The target is prephenate dehydrogenase from Bacillales.

Target sequence: MSQTVVVIGMGLIGGSIAQAIKKSNQQHKVIGVDLDERTLEHAKLLDVIDEQSTSIKEAAEVADTIVIATPVSKTVEIISNQLLDVELKDNVVITDVGSTKLTVMKAAEKLVERGVVFIGGHPMAGSHKSGVHGSRADLFENAFYVLVPSENQESEDATEHLKQLLEGSNAKFVTMDAKSHDVMAGSVSHLPHIVASALVHQLKGLEEEHPMITNLAAGGFKDITRIASANPIMWRDILLHNKDVLQTMMEEWRDDMERVTELIKAADANGLHAFFADAKRHRDGLPVKKAGAIPTLNDLYVDVPDHPGVISDVTGYLAECEISITNIRIIEAREDIMGVLRLSFRSVEERSRAEACLQSHKFTTYVGE

Starting binder sequence: SMEEKFDKLEQIVIELIEKLRKKGDNPEKLRELEELLKRLREAQKKGNEIAFKFIARRVLYLYRH

Computed backbone of the complex, before any changes:
Amino acid sequence: MSQTVVVIGMGLIGGSIAQAIKKSNQQHKVIGVDLDERTLEHAKLLDVIDEQSTSIKEAAEVADTIVIATPVSKTVEIISNQLLDVELKDNVVITDVGSTKLTVMKAAEKLVERGVVFIGGHPMAGSHKSGVHGSRADLFENAFYVLVPSENQESEDATEHLKQLLEGSNAKFVTMDAKSHDVMAGSVSHLPHIVASALVHQLKGLEEEHPMITNLAAGGFKDITRIASANPIMWRDILLHNKDVLQTMMEEWRDDMERVTELIKAADANGLHAFFADAKRHRDGLPVKKAGAIPTLNDLYVDVPDHPGVISDVTGYLAECEISITNIRIIEAREDIMGVLRLSFRSVEERSRAEACLQSHKFTTYVGE
Amino acid sequence: SMEEKFDKLEQIVIELIEKLRKKGDNPEKLRELEELLKRLREAQKKGNEIAFKFIARRVLYLYRH
């Protein structure tokens, strides 16, 4: 059965959800809501949405499903202040995409008390932010998509319906409670971001006395601290919304660092060896993780004529340039004019070499963001 | 309609090009937009909707950055 779906927040995540919903069933109607009218015009131009609205209230009144795809602080505000007085449809399902769940689920308590079905959500795609122009139906392919039903509510049927609505995402849906989500996200995402930033601050503090330190920062340091380049406003808000969990985790981290400091002071060779050996053993046992999102920064799209030898030509030219591809996919082939190949590479540098190589052979190429 | 979408995107590209020519401070972005305009017009002649989507995404990225 087709649905009217409202997506509030038409950025990378919201736009990708909108496209995944349309992929699940082309008859679904997606209404995009955003404060920025230019963003809505762009979303419409890209066929991400069917209709636009600048009024959360008016859009929400006609929705069968509402997806709140705004930053977590704004999500809490919309739930607490803007949706409470709206005349919602009797069977509406409301979900979000926020990176923390405890504060979102708490904000939704009044809606749940009114009989509104609320299912917290968190698609765990690690993508560089690029707005609605970077959104894709497959952003969440093979990524975990966490769903958090309200504890005070029976919502198993609505949860399954939401999974069906989002089926075009090809995400791996996992149901859990809000506390478990926030503890796990704190451990595998939030604390690592804090530590990465702290390492950069520590390096910065040493630069005056040791000016070569930045030149000596090897790829290992850059790898560990890569995530310190993330959006500081977004991370401020994440920490504030996971405050109690992170407070406990930071205390435990401090205690662990104090323990290592005492091993160093005592020159305890056995204790230090055990510390690293235990970590290595556990780290080596972790599953090999494919990127949760398909790495789109390393993709090149190529306009090709529709003839039998074209794939052989493209791959042959890349081989002559000594460039390997990790994946090739035909996105669309038209019988009489053009198709598009999606080529995947190991790095942005190899993608850039491939772009130059194919352009030298007169192919039109495009880079995905 | 696709014709309306091609016309709208072309208008956006032309306006960006004119803005950058007045400022004169980003010749690489200007050159890229001029190339995108050429590609957009070729795609329009052929009704190439896939090319439209890729060109639109790049133009709208450059619009914001």
């Amino acid at each position: 059965m087709s649905q009217t779906v409202v997506v509030i927040g038409m950025g990378l995540i919201g736009g990708s959800i909108a496209q995944a919903i349309k992929k699940s069933n082309q008859q679904h109607k997606v209404i995009g809501v955003d404060l920025d009218e230019r963003t809505l015009e762009h979303a419409k131009l890209l066929d991400v949405i069917d209709e636009q609205s600048t009024s959360i209230k008016e859009a929400a009144e006609v929705a069968d499903t509402i997806v709140i795809a705004t930053p977590v602080s704004k999500t809490v505000e919309i739930i607490s202040n803007q949706l409470l007085d709206v005349e919602l449809k009797d069977n509406v399902v409301i979900t979000d995409v926020g990176s923390t769940k405890l504060t979102v689920m708490k904000a939704a308590e009044k809606l749940v008390e009114r009989g509104v079905v609320f299912i917290g959500g968190h698609p765990m795609a690690g993508s560089h932010k690029s707005g609605v122009h970077g959104s894709r139906a497959d952003l969440f392919e093979n990524a975990f998509y966490v769903l958090v039903p309200s504890e005070n509510q029976e919502s198993e049927d609505a949860t399954e319906h939401l999974k069906q609505l989002l089926e075009g995402s090809n995400a791996k849906f996992v149901t859990m409670d809000a506390k478990s989500h926030d503890v796990m996200a704190g451990s595998v995402s939030h604390l690592p971001h804090i530590v990465a930033s702290a390492l950069v601050h520590q390096l910065k503090g040493l630069e005056e006395e040791h000016p070569m330190i930045t030149n000596l920062a090897a790829g290992g340091f850059k790898d560990i601290t890569r995530i310190a380049s993330a959006n500081p406003i977004m991370w401020r808000d994440i920490l504030l919304h996971n405050k109690d969990v992170l407070q406990t985790m930071m205390e435990e981290w401090r205690d662990d660092m104090e323990r290592v400091t005492e091993l160093i002071k005592a020159a305890d060779a056995n204790g230090l060896h055990a510390f690293f050996a235990d970590a290595k053993r556990h780290r080596d046992g972790l599953p090999v993780k494919k990127a949760g999102a398909i790495p789109t920064l390393n993709d090149l799209y190529v306009d090709v004529p529709d003839h039998p030898g074209v794939i052989s030509d493209v791959t042959g030219y890349l081989a002559e340039c000594e460039i390997s591809i990790t994946n090739i996919r035909i996105i669309e082939a038209r019988e009489d004019i053009m198709g598009v190949l999606r080529l995947s590479f190991r790095s942005v540098e190899e993608r850039s070499r491939a772009e130059a190589c194919l352009q030298s052979h007169k192919f039109t190429t495009y880079v995905g963001e | 309609s696709m014709e309306e979408k091609f016309d709208k995107l072309e208008q956006i590209v032309i306006e960006l090009i004119e803005k950058l020519r007045k400022k004169g401070d980003n010749p690489e972005k200007l050159r890229e937009l001029e190339e995108l305009l050429k590609r957009l017009r070729e795609a329009q002649k052929k009704g190439n909707e896939i090319a439209f989507k890729f060109i639109a995404r790049r133009v709208l990225y450059l619009y914001r950055h």

All structures here are computed rather than measured, so every effect on binding is a prediction.

The first round makes the replacement A51Q in the binder's third helix, with no predicted consequence for complex formation. A51 only grazes the target's Y366, and in a shifted pose Q51 only grazes the target's P305 and H307. The longer amide can form hydrogen bonds but finds no partner here. The starting design remains the current lead.

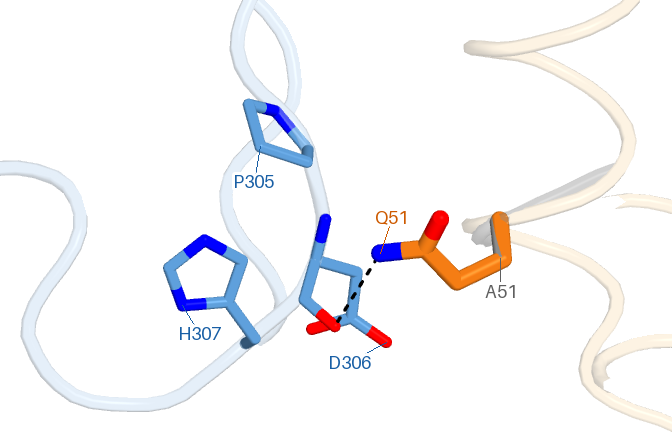
A51Q near the target's P305, D306 and H307, with the old side chain in gray, the new one in orange and target residues in blue. Each close-up shows one of several predicted models, with close polar atoms joined by dashes; a bond that most other predictions lack is treated as absent in the text.

R57S, in the same helix, leaves the binder's modelled hold on the target looser. R57 hydrogen-bonds to the backbone of the target's H133 and S135, whereas the serine variant has no reliable pose. Serine is probably too short to reach backbone that arginine meets with the tip of a long side chain. R57 stays.

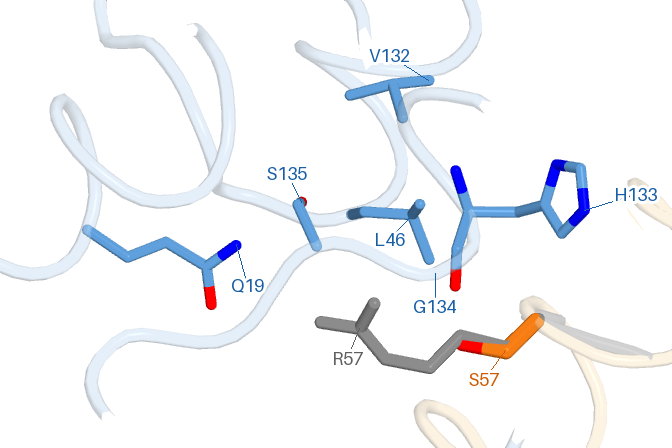
R57S, overlaid on the earlier pose, beside the target's Q19, L46, H133 and S135.

If F52L is tested, it is expected to come out behind the current lead. F52 rests against the target's L45, and with leucine in its place the binder cannot be positioned with confidence. Both side chains are nonpolar, which suggests that the ring's size or shape matters. F52 is retained.

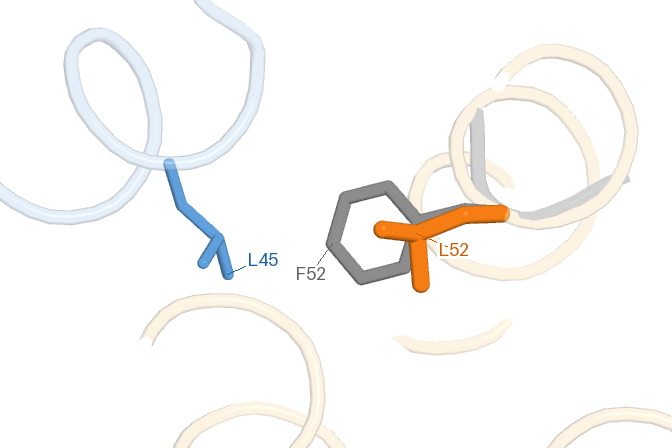
F52L, overlaid on the earlier pose, beside the target's L45.

With R64D, near the end of the third helix, the binder is predicted to bind more tightly. R64 scarcely meets the target's H133, while D64 forms a hydrogen bond with it. The reversal of charge may also help, since the target's positively charged R38 lies nearby. This variant becomes the current lead.

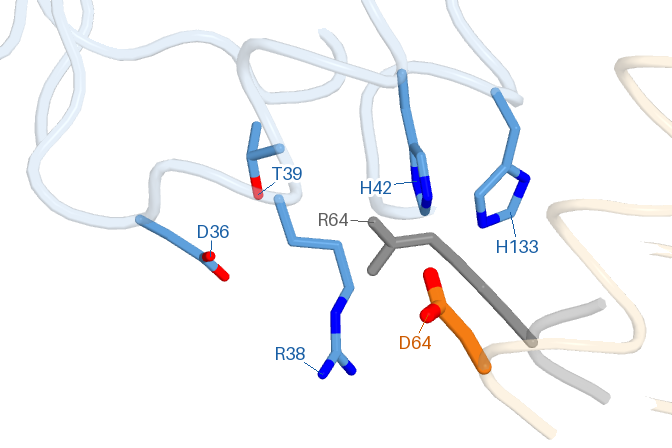
R64D among the target's D36, R38, T39, H42 and H133.

For L60F, one turn back along the helix, the computed effect on complex formation is a gain. L60 packs against the target's H42, L46 and H133. F60 keeps all three and adds L45, while the pose shifts and the binder's R57 comes to rest on the target's L46. The broad ring appears to fill this patch of leucines and histidines more completely. L60F is carried forward.

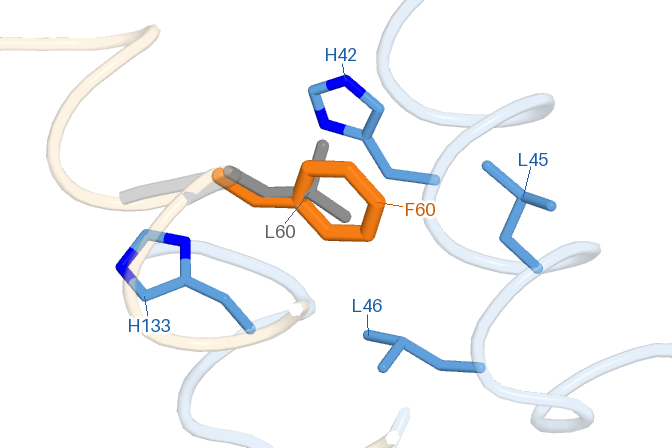
L60F against the target's H42, L45, L46 and H133.

R57F leaves the predicted grip far looser than that of the current lead. R57 now lies along the target's L46 and H133 while hydrogen-bonding to the backbone of H133 and S135. The phenylalanine variant yields no dependable pose. Its ring offers bulk but no hydrogen-bond donors, so, taken with the serine result, the site seems to need both reach and a polar tip. The replacement is dropped.

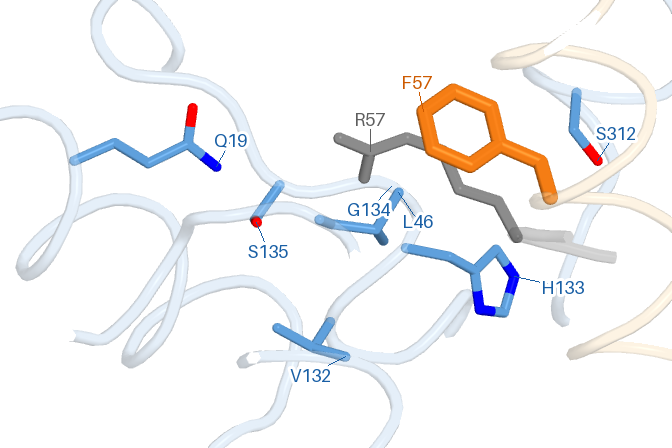
R57F beside the target's Q19, L46, H133 and S135.

A51Q+F54I+Y63Q, all in the third helix, is expected to come out ahead of the current lead, in which neither A51 nor F54 has a steady target contact. In a shifted pose, Q51 hydrogen-bonds to the target's D303 and I54 packs against its V340. Q63 keeps the tyrosine's contact with the target's R38 and trades packing on H42 for a hydrogen bond. Each pairing is chemically sensible, but none can take the credit alone, and A51Q by itself made no difference in the starting design. All three enter the current lead.

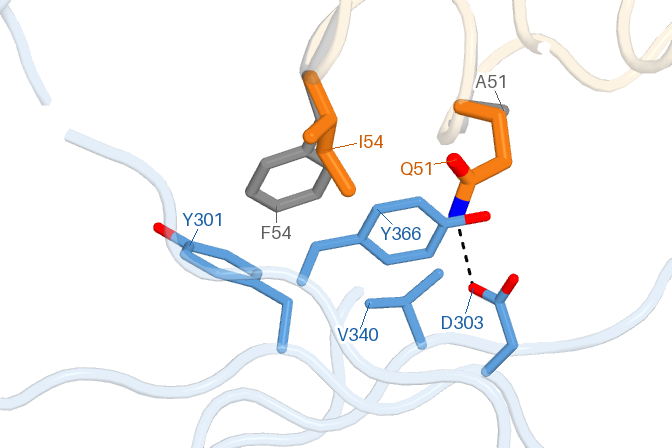
F54I and A51Q facing the target's Y301, D303, V340 and Y366.

With K8R, in the first helix, predicted binding tightens. K8 already forms a salt bridge with the target's E41 and packs against L45. R8 does both and also packs against E41. Its flat guanidinium group probably offers more surface while preserving the charge pair. The current lead takes on R8.

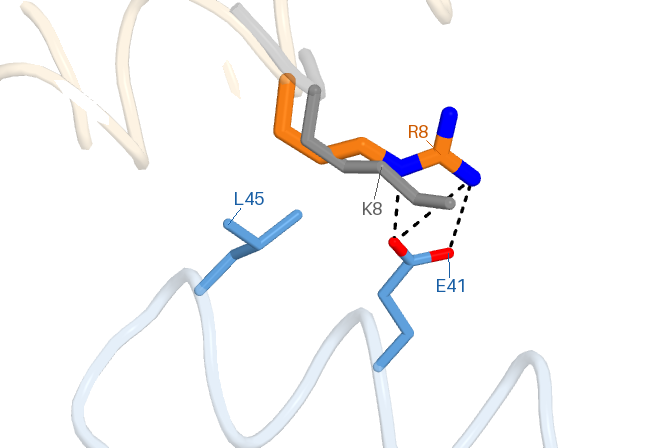
K8R beside the target's E41 and L45.

H65N, at the binder's C-terminus, makes no appreciable difference to modelled complex formation. The pose shifts, but neither histidine nor asparagine touches the target consistently, as might be expected of a loose chain end. H65 stays.

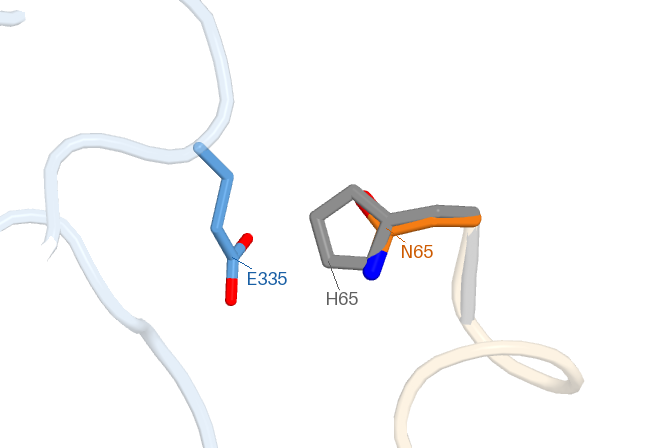
H65N with the target's E335.

F52Y leaves the computed hold about as it was. F52 by now only brushes the target's L45, whereas Y52 packs against it and hydrogen-bonds to its backbone. Meanwhile, the binder's K53 loses its packing on the target's L46, and the two effects may cancel. Tyrosine preserves the ring that leucine lacked, but the current lead keeps F52.

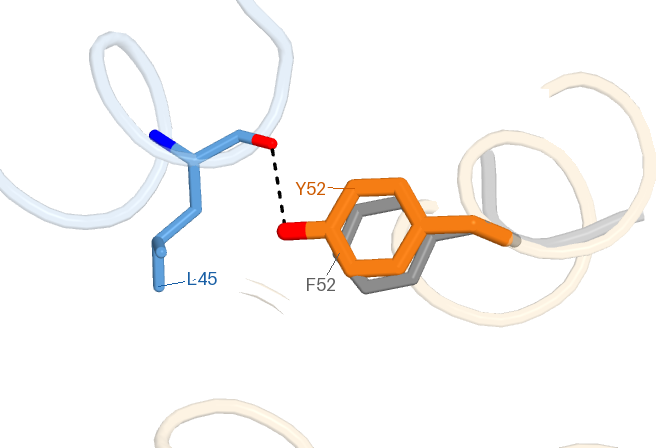
F52Y beside the target's L45.

L9I+R39K+Q63L, one replacement in each helix, is predicted to fall behind the current lead. I9 gains packing on the target's L45, where L9 had no steady contact, but K39 gives up the arginine's packing on the target's Y366. L63 cannot make glutamine's hydrogen bond and barely reaches the target's R38 and H42. The binder's K53 also leaves the target's L46. The losses plausibly outweigh the gain, though no single cause is isolated, and the set is discarded.

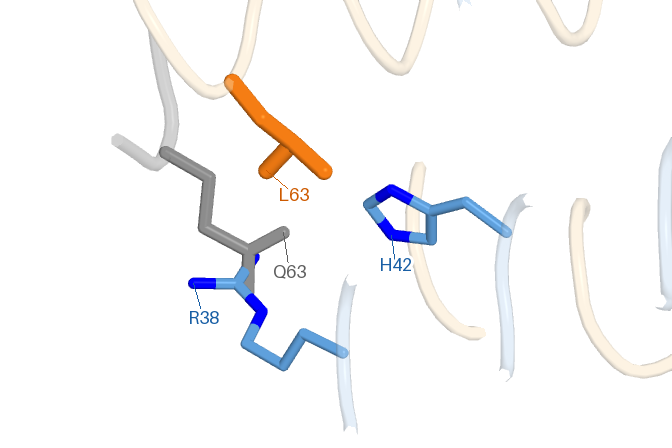
Q63L beside the target's R38 and H42.

With V13A+R39K+F52H, the binder is expected to bind more loosely. Binder position 13 has no steady target contact either way, and H52 skims the target's L45 much as F52 does. K39 again loses the target's Y366, and the binder's K53 again loses the target's L46. R39K is a suspect because it appears in both this set and the previous one, but smaller side chains at 13 and 52 could also disturb the binder's own packing. None is kept.

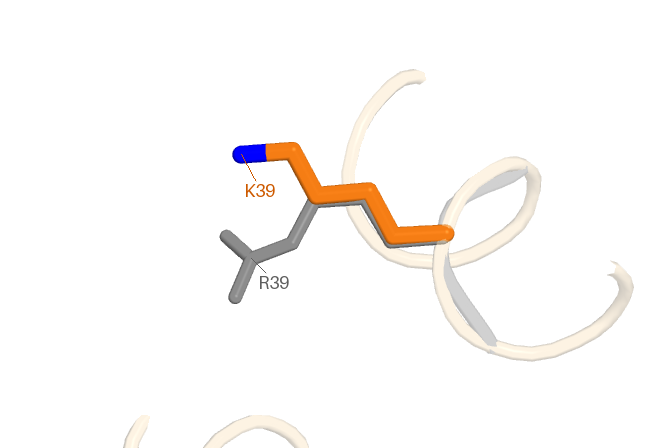
R39K, with no target residue close enough to be drawn.

For K53Y, in the third helix, the predicted effect on complex formation is negligible. K53 packs against the target's L46 and D47 and forms a salt bridge with D47. In a shifted pose, Y53 keeps both packing contacts and supplies a hydrogen bond instead. A long side chain ending in a donor seems sufficient, charged or not. K53 remains.

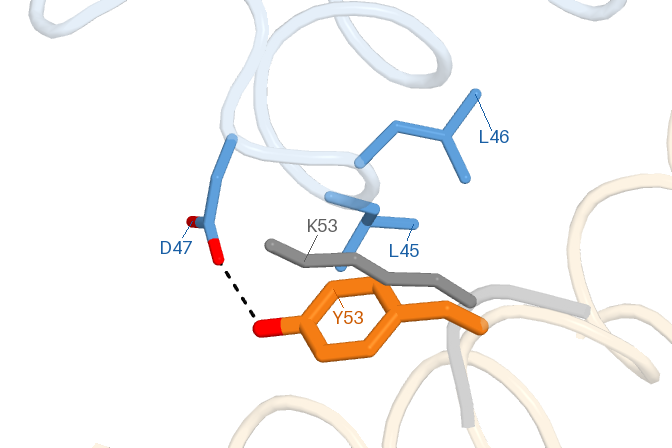
K53Y beside the target's L45, L46 and D47.

R8Q+Q51E+R57H leaves the modelled hold far looser. Q8 keeps the target's L45 but loses E41 and its salt bridge. E51 loses the target's D303 and Y366, perhaps repelled by the aspartate's like charge. H57 retains only the target's L46, giving up arginine's packing on H133 and its hydrogen bonds to Q19 and the H133 and S135 backbone. The pose shifts, and the binder's K53 and Y61 lose packing too. Blame cannot be apportioned, although the result agrees with the earlier losses at position 57. The current lead stands.

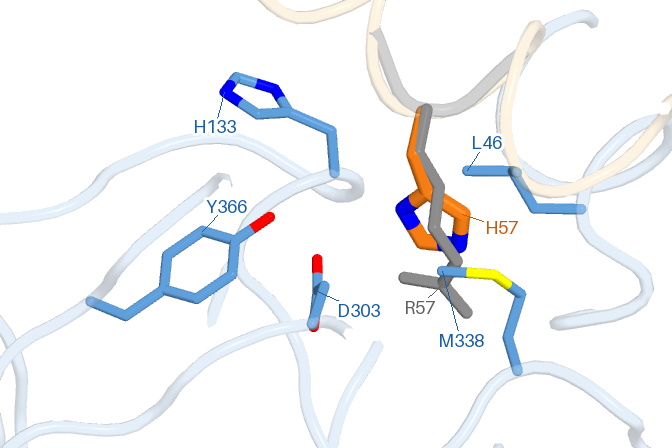
R57H with the target's L46, H133, D303, M338 and Y366.

If Q51R is tested, it is expected to come out level with the current lead. Q51 hydrogen-bonds to the target's D303 and packs against Y366. R51 forms a salt bridge with D303 but gives up Y366, apparently an even exchange. Q51 is retained.

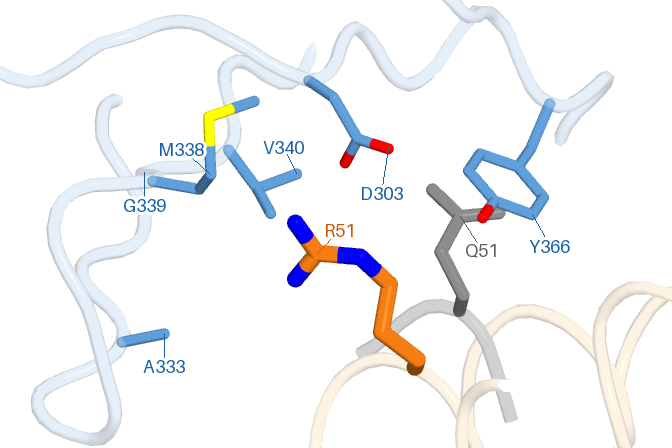
Q51R near the target's D303, V340 and Y366.

With F60H, predicted binding is much weaker. H60 keeps the target's H42 and H133 and reaches T39, but loses L45 and L46. The binder's F52, A56 and V59 gain packing, while its K53 loses the target's D47, salt bridge included, and its Q63 loses the target's R38. The smaller, more polar ring probably suits the two leucines poorly, so F60 stays.

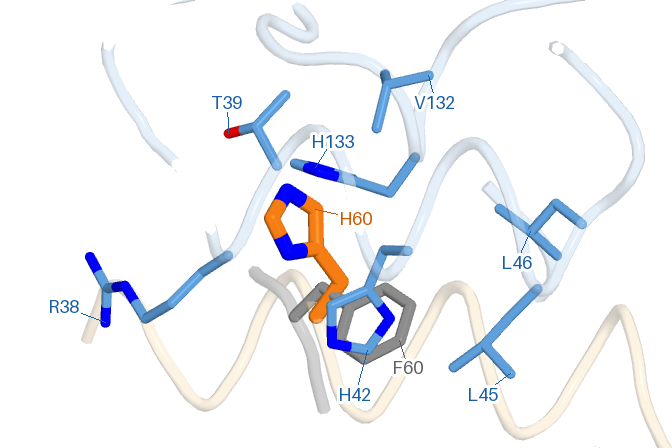
F60H among the target's T39, H42, L45, L46 and H133.

The best design overall carries K8R+A51Q+F54I+L60F+Y63Q+R64D. It is predicted to bind far better than the starting design, through a confidently modelled interface.

Final binder sequence: SMEEKFDRLEQIVIELIEKLRKKGDNPEKLRELEELLKRLREAQKKGNEIQFKIIARRVFYLQDH

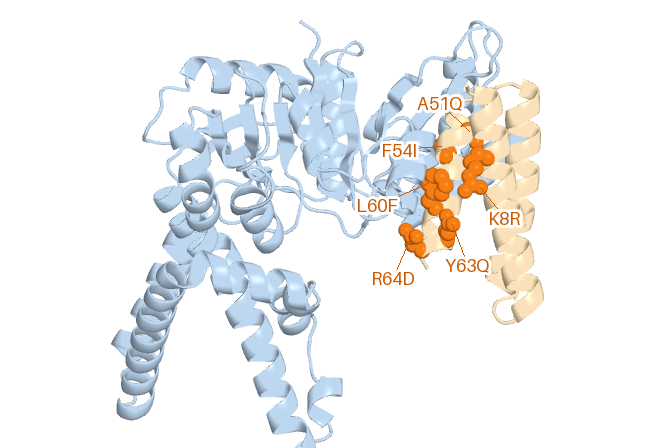
The final complex, with the target in pale blue, the binder in pale orange and the side chains that differ from the start as orange spheres.

The predictions favor a binder whose third helix carries most of the interface, above all through positions 57 and 60. Arginine suits 57, where it lies along the target's L46 and H133 and hydrogen-bonds to Q19 and the backbone of H133 and S135. A large nonpolar ring suits 60, against the target's H42, L45, L46 and H133.

Around this center, the models favor arginine at binder position 8 for the target's E41, and aspartate at 64, which in the final complex pairs with the target's R38. Glutamine or arginine at 51 serves the target's D303, lysine or tyrosine at 53 serves D47, and phenylalanine or tyrosine at 52 sits by L45. The binder's I54, finally against the target's Y301, and Q63, bonded to the target's H42, are supported only as part of a set.

The predictions argue against serine or phenylalanine at binder position 57, histidine at 60 and leucine at 52. More tentatively, since these appear only in combinations, they discourage histidine at 57, an acid facing the target's D303, and giving up the binder's R39 or Q63.